Student: The target is a single-stranded DNA-binding protein from Actinomycetota.

Its sequence: MNDIITTVIGNAVTDVSLRVTSAGTSVASFRIASNSRRFDKSTSSWIDQEPSYLSITAWSQLAENVALSVHKGQPLVVTGKLKVRQWQDEDKSGTNVEIDAIAIGHDLNRGTSEFTKVKRVSEFYEQDPWMNEASDTEINAA

The starting design, a 63-residue minibinder: PLFSAKIQEEFIIFPAIQFGMSPDELKRRLKAGSPSFLASFKNRARELGDLDAVKFADEYANQ

In silico complex, binder last:
Amino acid sequence: MNDIITTVIGNAVTDVSLRVTSAGTSVASFRIASNSRRFDKSTSSWIDQEPSYLSITAWSQLAENVALSVHKGQPLVVTGKLKVRQWQDEDKSGTNVEIDAIAIGHDLNRGTSEFTKVKRVSEFYEQDPWMNEASDTEINAA
Amino acid sequence: PLFSAKIQEEFIIFPAIQFGMSPDELKRRLKAGSPSFLASFKNRARELGDLDAVKFADEYANQ
């Protein structure tokens, strides 16, 4: 397995944009900024370095939860698969650093959050008459 | 024609985040119609499974 797993701690610098793909899967994206500090020997003090900016992508249930939970400015921890993508144009090329997120959370070193549990549907898939493979309402009605 | 708010959200703002550029910069690069940038945009849209964005890019570049 050659995936590069990484973790970024930073702040959302955009709101979350959410789309549904042609196949019906939710995908969400936002940008995160991560600042680091470096000790400056000449002044014997810590200085802020230029921020690193990354694009975060989330899929499926995570995408929907992120779209409801993450807002611009909020402090976050993101872990996932790092991808470095390039684009070309006639006047320049660009590089964008992405994380295909596995998990996203609020950074509790920077504040508090309220948790709401999302109802799981997969647990009742097999033999539970409460679950409807076409819709929950149809199974329950039958 | 000018972009509606819905079209701008779906086909400009989301990809701008994906490419790490401002919405205005993305619009400028799409409108300039560079074949290499259009290819980059469409390839990314295909990876995401967003076939409507592929069609949008072609239509916008031809305005």
């Amino acid at each position: 397995m050659n995936d590069i797993i990484t973790t970024v701690i930073g702040n959302a610098v955009t709101d979350v944009s959410l789309r549904v793909t042609s196949a019906g899967t939710s995908v969400a994206s936002f940008r995160i900024a991560s600042n680091s500090r470096r000790f400056d020997k000449s002044t014997s003090s810590w200085i802020d370095q230029e921020p690193s900016y990354l694009s975060i992508t989330a899929w499926s249930q995570l995408a929907e939860n992120v779209a409801l939970s993450v807002h611009k400015g909020q402090p976050l921890v993101v872990t996932g698969k790092l991808k470095v993508r390039q684009w070309q144009d006639e006047d320049k090329s660009g590089t964008n650093v992405e994380i295909d997120a596995i998990a996203i959370g609020h950074d509790l070193n920077r504040g508090t959050s309220e948790f709401t549990k999302v109802k799981r549907v997969s647990e009742f898939y097999e033999q539970d008459p409460w679950m409807n493979e076409a819709s929950d309402t149809e199974i329950n009605a039958a | 024609p000018l972009f509606s708010a819905k079209i701008q959200e779906e086909f400009i703002i989301f990809p701008a985040i994906q490419f790490g550029m401002s919405p205005d910069e993305l619009k400028r690069r799409l409108k300039a119609g560079s074949p290499s940038f259009l290819a980059s945009f469409k390839n990314r849209a295909r990876e995401l499974g967003d076939l409507d964005a592929v069609k949008f890019a072609d239509e916008y570049a031809n305005q």

Where does the binder sit?

Tutor: Its helices lie across the target's strands and neighboring loops. The site runs from target S17, R19 and S22, over a patch around V27 and S29, to R85, W87 and an acidic loop carrying D89, E90 and D91. All structures and binding outcomes here are computed, not measured.

Student: What happens with F14L and E25D in the binder?

Tutor: The variant scores far below the parent, meaning the best design so far. In the parent, binder F14 rests against target S17, R19, V27, A28 and S29, while binder E25 only grazes K92. Leucine may cover that patch less well, but the variant cannot be placed reliably, so its contacts are unknown.

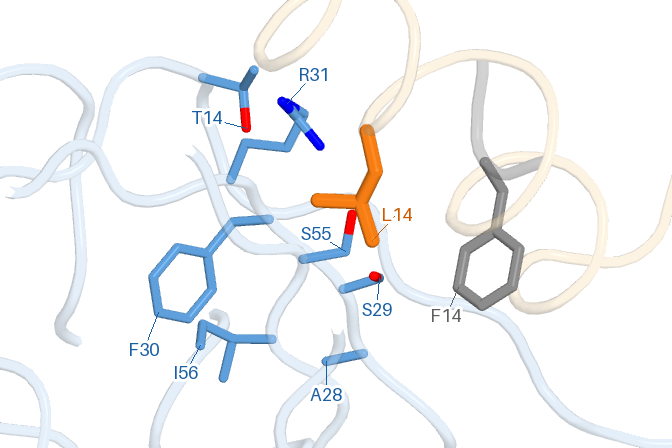
F14L is overlaid on the parent's pose near target A28, S29 and F30, with the old side chain gray, the new one orange and target residues blue. Each close-up shows one of several predicted models, with close polar atoms joined by dashes; the description keeps to bonds found in a majority of the models.

Student: What about F11D with R44Y?

Tutor: Predicted binding is much weaker. In helix 1, binder F11 lies against target R19, whereas D11 offers it only a backbone hydrogen bond. In helix 3, Y44 still leans on target R85 but lacks the arginine's salt bridge to E98. Binder L51 also loses its backbone hydrogen bond to target S22. Either mutation could be responsible.

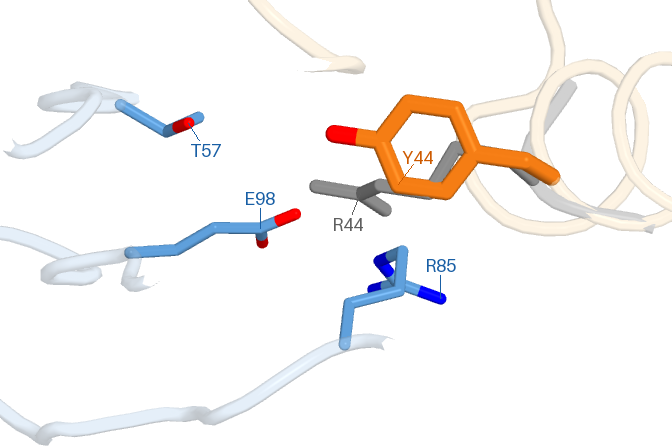
R44Y is shown with target T57, R85 and E98.

Student: And E25Y with S36N?

Tutor: That pair scores far below the parent. Binder E25, in helix 2, hardly reaches target K92, and S36, in helix 3, sits against target Q88. The variant has no dependable pose, and these modest contacts do not explain so large a drop.

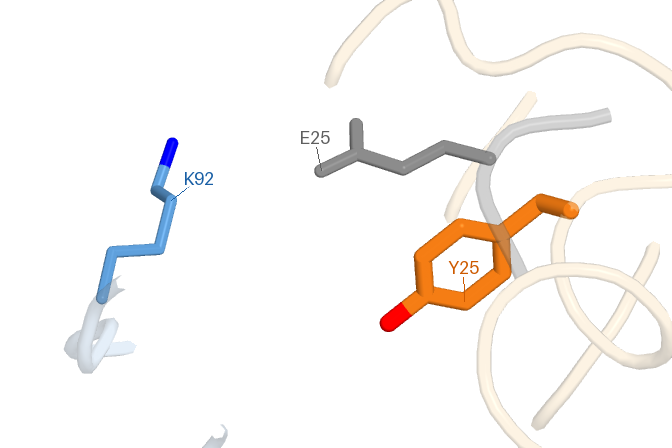
E25Y is overlaid on the parent's pose beside target K92.

Student: How do E9Y and R44Y fare together?

Tutor: They are predicted to make binding much weaker. Binder E9 hydrogen-bonds to target S17; Y9 instead lies against S17 and L18 and bonds to the L18 backbone. Binder E47 gains a salt bridge to target K83, but Y44 again lacks the one to E98, and binder F11 leaves R19. The new contacts apparently fail to cover the losses.

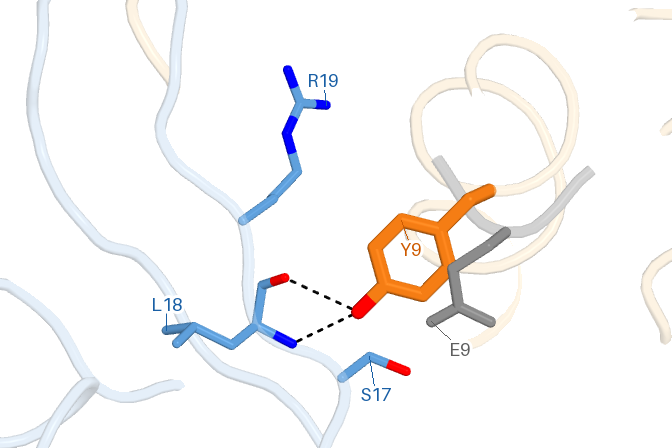
E9Y appears with target S17, L18 and R19.

Student: What do E10D and S34R do?

Tutor: This variant scores above the parent, and both mutations are carried forward. Binder E10 has a backbone hydrogen bond to target R19, while D10 nestles against it and forms a salt bridge. In a binder loop, R34 replaces serine's hydrogen bond to target D89 with a salt bridge and also touches E90. Binder S36 gains a bond to the E90 backbone, though binder R29 loses contact with D91 and K92. Both mutations pair opposite charges, a plausible benefit, but their shares cannot be separated.

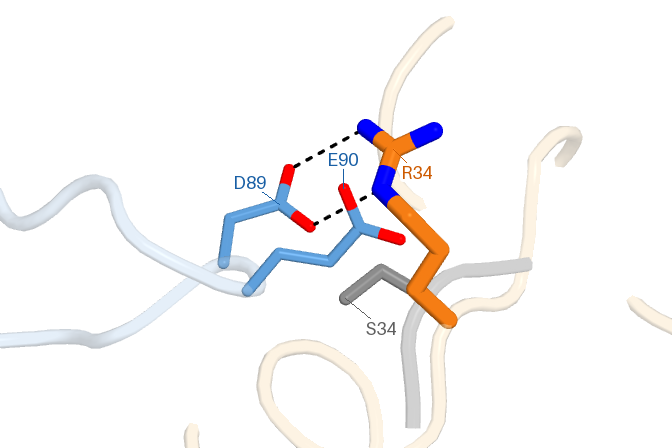
S34R is shown beside target D89 and E90.

Student: On that parent, what about D50S and D52Y?

Tutor: Expected binding is far weaker. In the parent, binder loop residue D50 forms a salt bridge with target R19, and D52 just brushes S22. Serine removes that charge, which may matter, but there is no trustworthy pose to check this against.

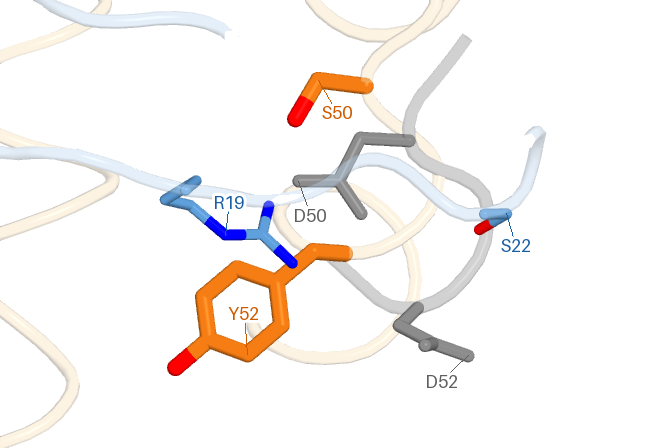
D50S and D52Y are overlaid on the parent's pose near target R19 and S22.

Student: And E9V with E47Y?

Tutor: The result scores well below the parent. Binder V9 cannot make glutamate's hydrogen bond to target S17. Y47 touches and hydrogen-bonds to target R85, but gives up the salt bridge E47 has there. These polar target residues may prefer the glutamates, though neither mutation is tested alone.

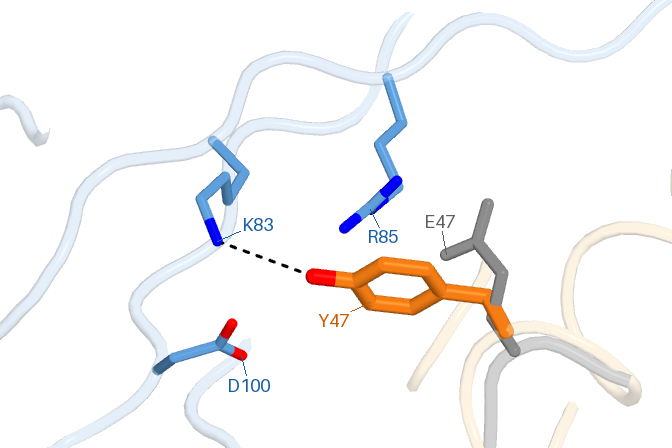
E47Y is drawn among target K83, R85 and D100.

Student: What comes of F14H with G20W?

Tutor: The variant is predicted to bind far more weakly, and its placement is uncertain. Histidine puts a smaller, more polar ring where binder F14 covers the strands. Binder G20 lies in a loop skimming target R31, S55 and N96, where tryptophan might not fit. Both explanations are conjecture.

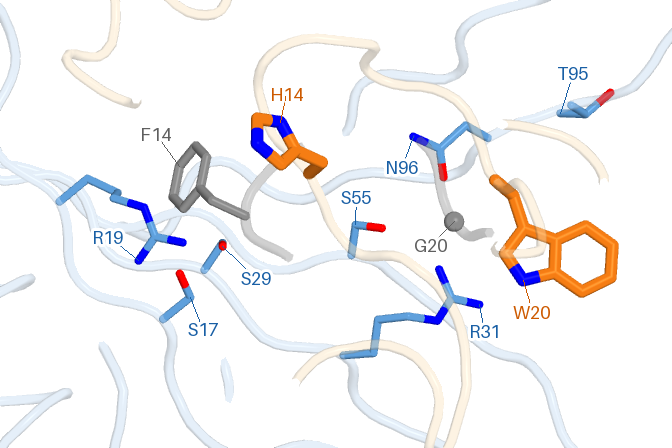
F14H and G20W are shown with target S17, R19, S29, R31, S55 and N96.

Student: How about P15Y and S40D?

Tutor: Together they are predicted to bind more tightly, so this variant becomes the parent. Binder P15 has no lasting target contact, and Y15 only grazes R19. D40 does what serine does, resting on target W87 and hydrogen-bonding to the Q88 backbone. Elsewhere, binder R29 regains its salt bridge to D91, and binder G49 and L51 add contacts with S22, while binder E9 loses its bond to S17 and D10 its hold on R19. Removing proline may steady helix 1, but the local contacts do not explain the gain.

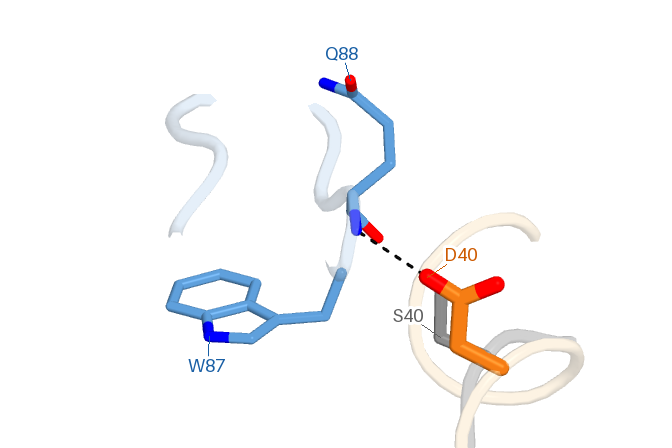
S40D appears beside target W87 and Q88.

Student: What happens with F14E and R44W?

Tutor: They score far below the new parent. Binder E14 makes a salt bridge to target R19 but abandons the ring's broad coverage of the strands. W44 touches target R85 and E98 with no charge to offer E98. Backbone bonds from binder G49 and L51 to S22 also disappear. The new charge pair seems poor compensation.

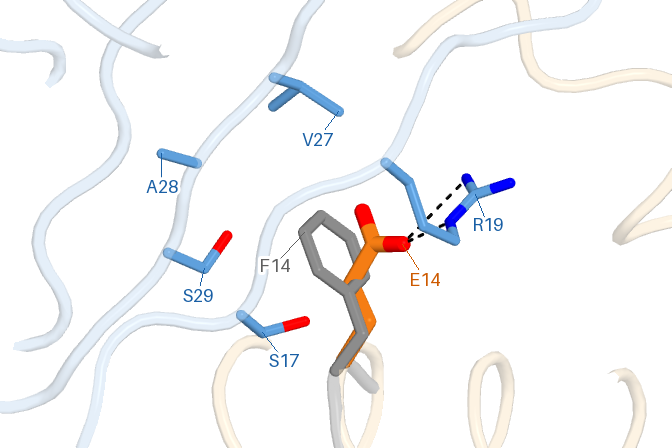
F14E is shown with target S17, R19, V27, A28 and S29.

Student: And R29H with R44F?

Tutor: Much weaker binding is predicted. Binder R29, in helix 2, lies on target W87 and forms salt bridges with D89 and D91. H29 keeps W87 and hydrogen-bonds to D89, but the bridges go. Likewise, F44 touches target R85 and E98 without a salt bridge. This suggests that the target's acidic residues favor positively charged partners.

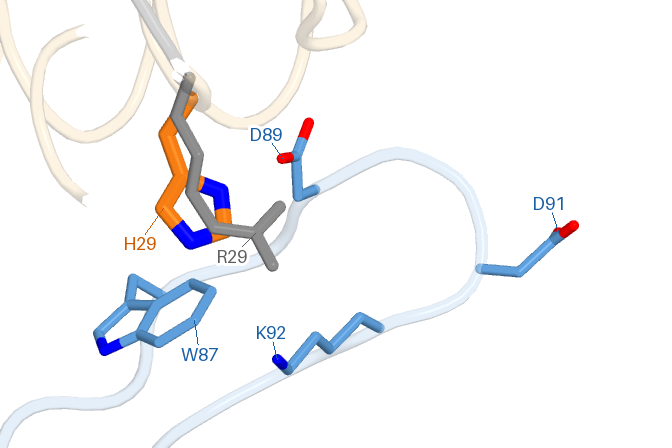
R29H is drawn with target W87, D89, D91 and K92.

Student: Binder R44 sits near the positive target R85. What about R44E, together with L51H?

Tutor: That variant scores far below the parent. E44 does form a salt bridge with R85, but now faces a like charge in target E98. H51 keeps leucine's contacts with target S22, while binder R29 loses D91 and S36 loses Q88. Reversing the charge seems to exchange one repulsion for another, though L51H may contribute too.

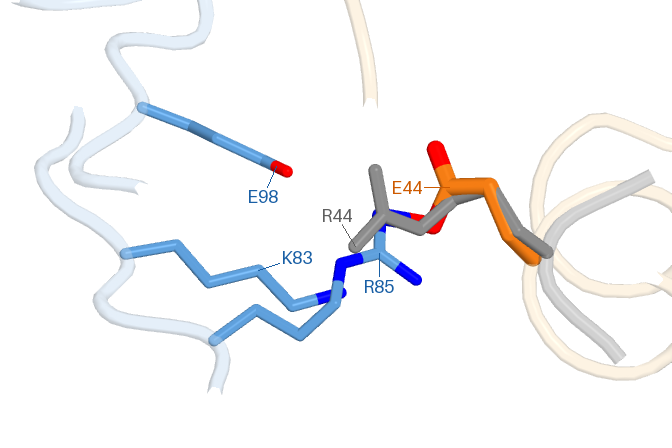
R44E is shown among target K83, R85 and E98.

Student: What do I13P and D40A give?

Tutor: Weaker predicted binding. Binder A40 scarcely reaches target W87 and lacks aspartate's hydrogen bond to the Q88 backbone. Position 13 only brushes target S17 either way, but proline could disturb helix 1, so the cost may come from either mutation.

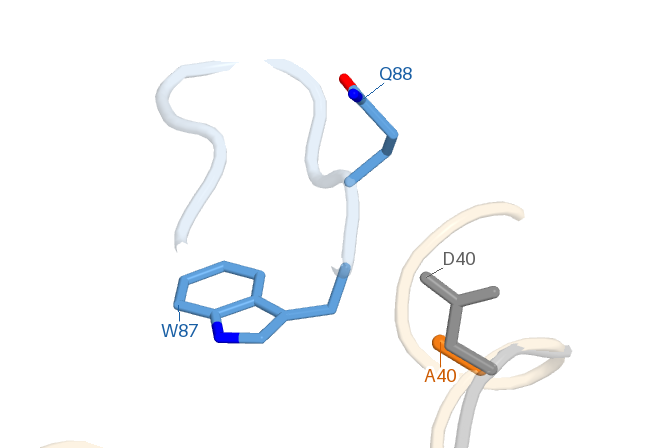
D40A appears next to target W87 and Q88.

Student: And F37G with R44E?

Tutor: This pair scores far below the parent, and the binder shifts position. Binder F37 normally lies against target W87 and D89 and shares a backbone hydrogen bond with Q88. Neither G37 nor E44 holds a stable target contact, and binder R29 loses its bridges to the acidic loop. Glycine removes the ring and may also loosen helix 3.

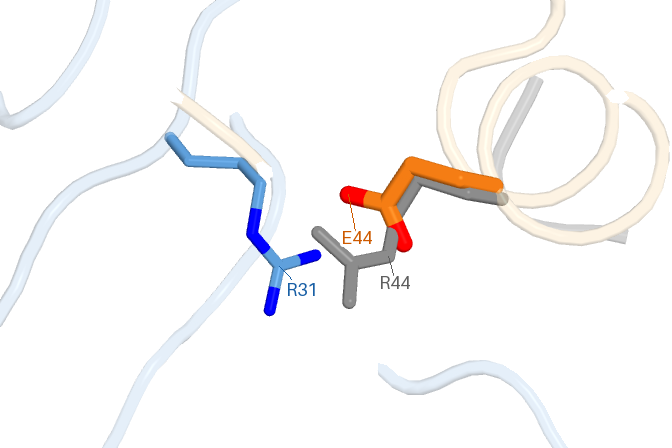
R44E is shown near target R31, with the parent binder overlaid on the variant's pose.

Student: How does R29W with L51F do?

Tutor: It scores below the parent. Binder W29 lies against target W87, D89 and K92 but cannot form arginine's salt bridges. F51 preserves the contacts with target S22. Binder S36 and F37 both lose their hold on Q88, so the bulky ring may unsettle its neighbors as well as removing a charge.

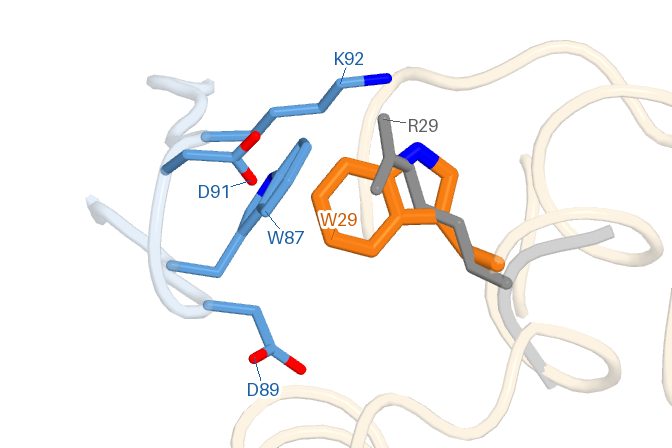
R29W is shown with target W87, D89, D91 and K92.

Student: What about F14Y and G49A?

Tutor: The variant is predicted to bind far more weakly. Binder Y14 covers the same target residues as F14, and A49 keeps the backbone-to-backbone bond with target S22 while losing glycine's other hydrogen bond to it. The contacts hardly account for such a fall. The added hydroxyl may be poorly accommodated, or the loop may need glycine's flexibility.

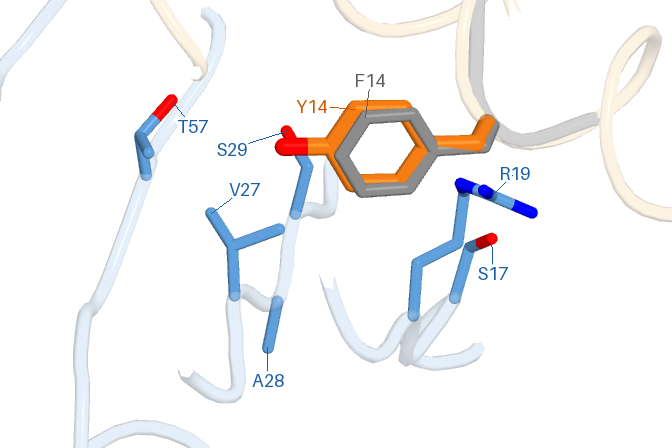
F14Y is drawn with target S17, R19, V27, A28, S29 and T57.

Student: And F19Y with D52Q?

Tutor: It scores about level with the parent, which stays in place. Binder Y19 rests on target W87 as phenylalanine does, and Q52 remains peripheral, skimming R19 as well as S22. Binder S36 and D40 lose contacts with Q88, while S36 gains a hydrogen bond to the E90 backbone, perhaps an even trade.

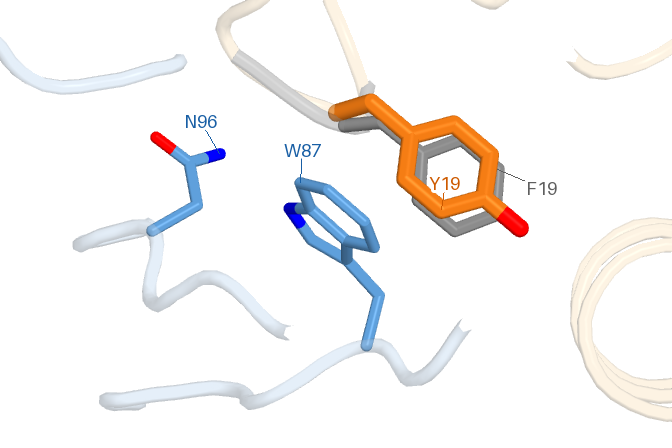
F19Y appears beside target W87 and N96.

Student: Which design is best overall?

Tutor: The one carrying E10D, P15Y, S34R and S40D. It scores far above the starting design, and its interface is predicted with confidence.

Its sequence: PLFSAKIQEDFIIFYAIQFGMSPDELKRRLKAGRPSFLADFKNRARELGDLDAVKFADEYANQ

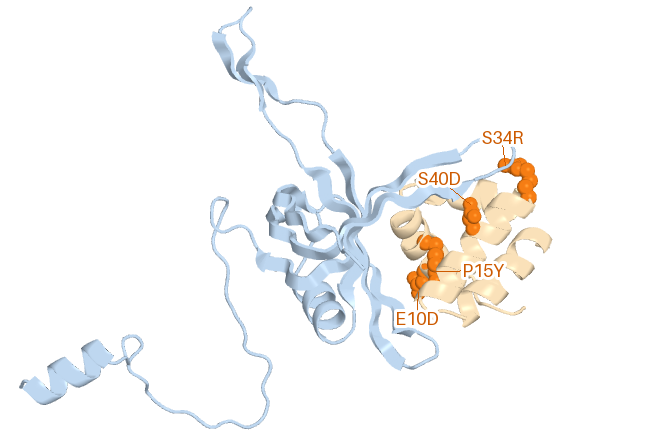
The whole final complex has the target in pale blue and the binder in pale orange, with side chains that differ from the start as orange spheres.

Student: So what does this target want from a binder?

Tutor: The predictions favor hydrophobic coverage of the strands, bordered by matching charges. Binder F14 covers the patch around target V27 and S29, with binder I17 alongside and Q18 supplying hydrogen bonds. Binder F19, M21 and F37 gather around target W87, and L48 meets target W59. Tyrosine appears acceptable at binder position 19, while position 40 seems to suit a side chain that can hydrogen-bond to the target's Q88 backbone.

For charge, they favor arginines at binder positions 29 and 34 facing the acidic loop, and at 44 facing target E98. Acidic binder residues E47 and D50 pair with target R85 and R19, respectively, and the backbone at binder G49 and L51 holds target S22.

They disfavor variants that replace binder F14 or R44, strip the ring from F37, put proline at position 13, or trade salt bridges for aromatic bulk. Because the mutations come in pairs, each preference for a single position is an inference, best supported at F14 and R44, where every variant with a replacement scores far below its parent.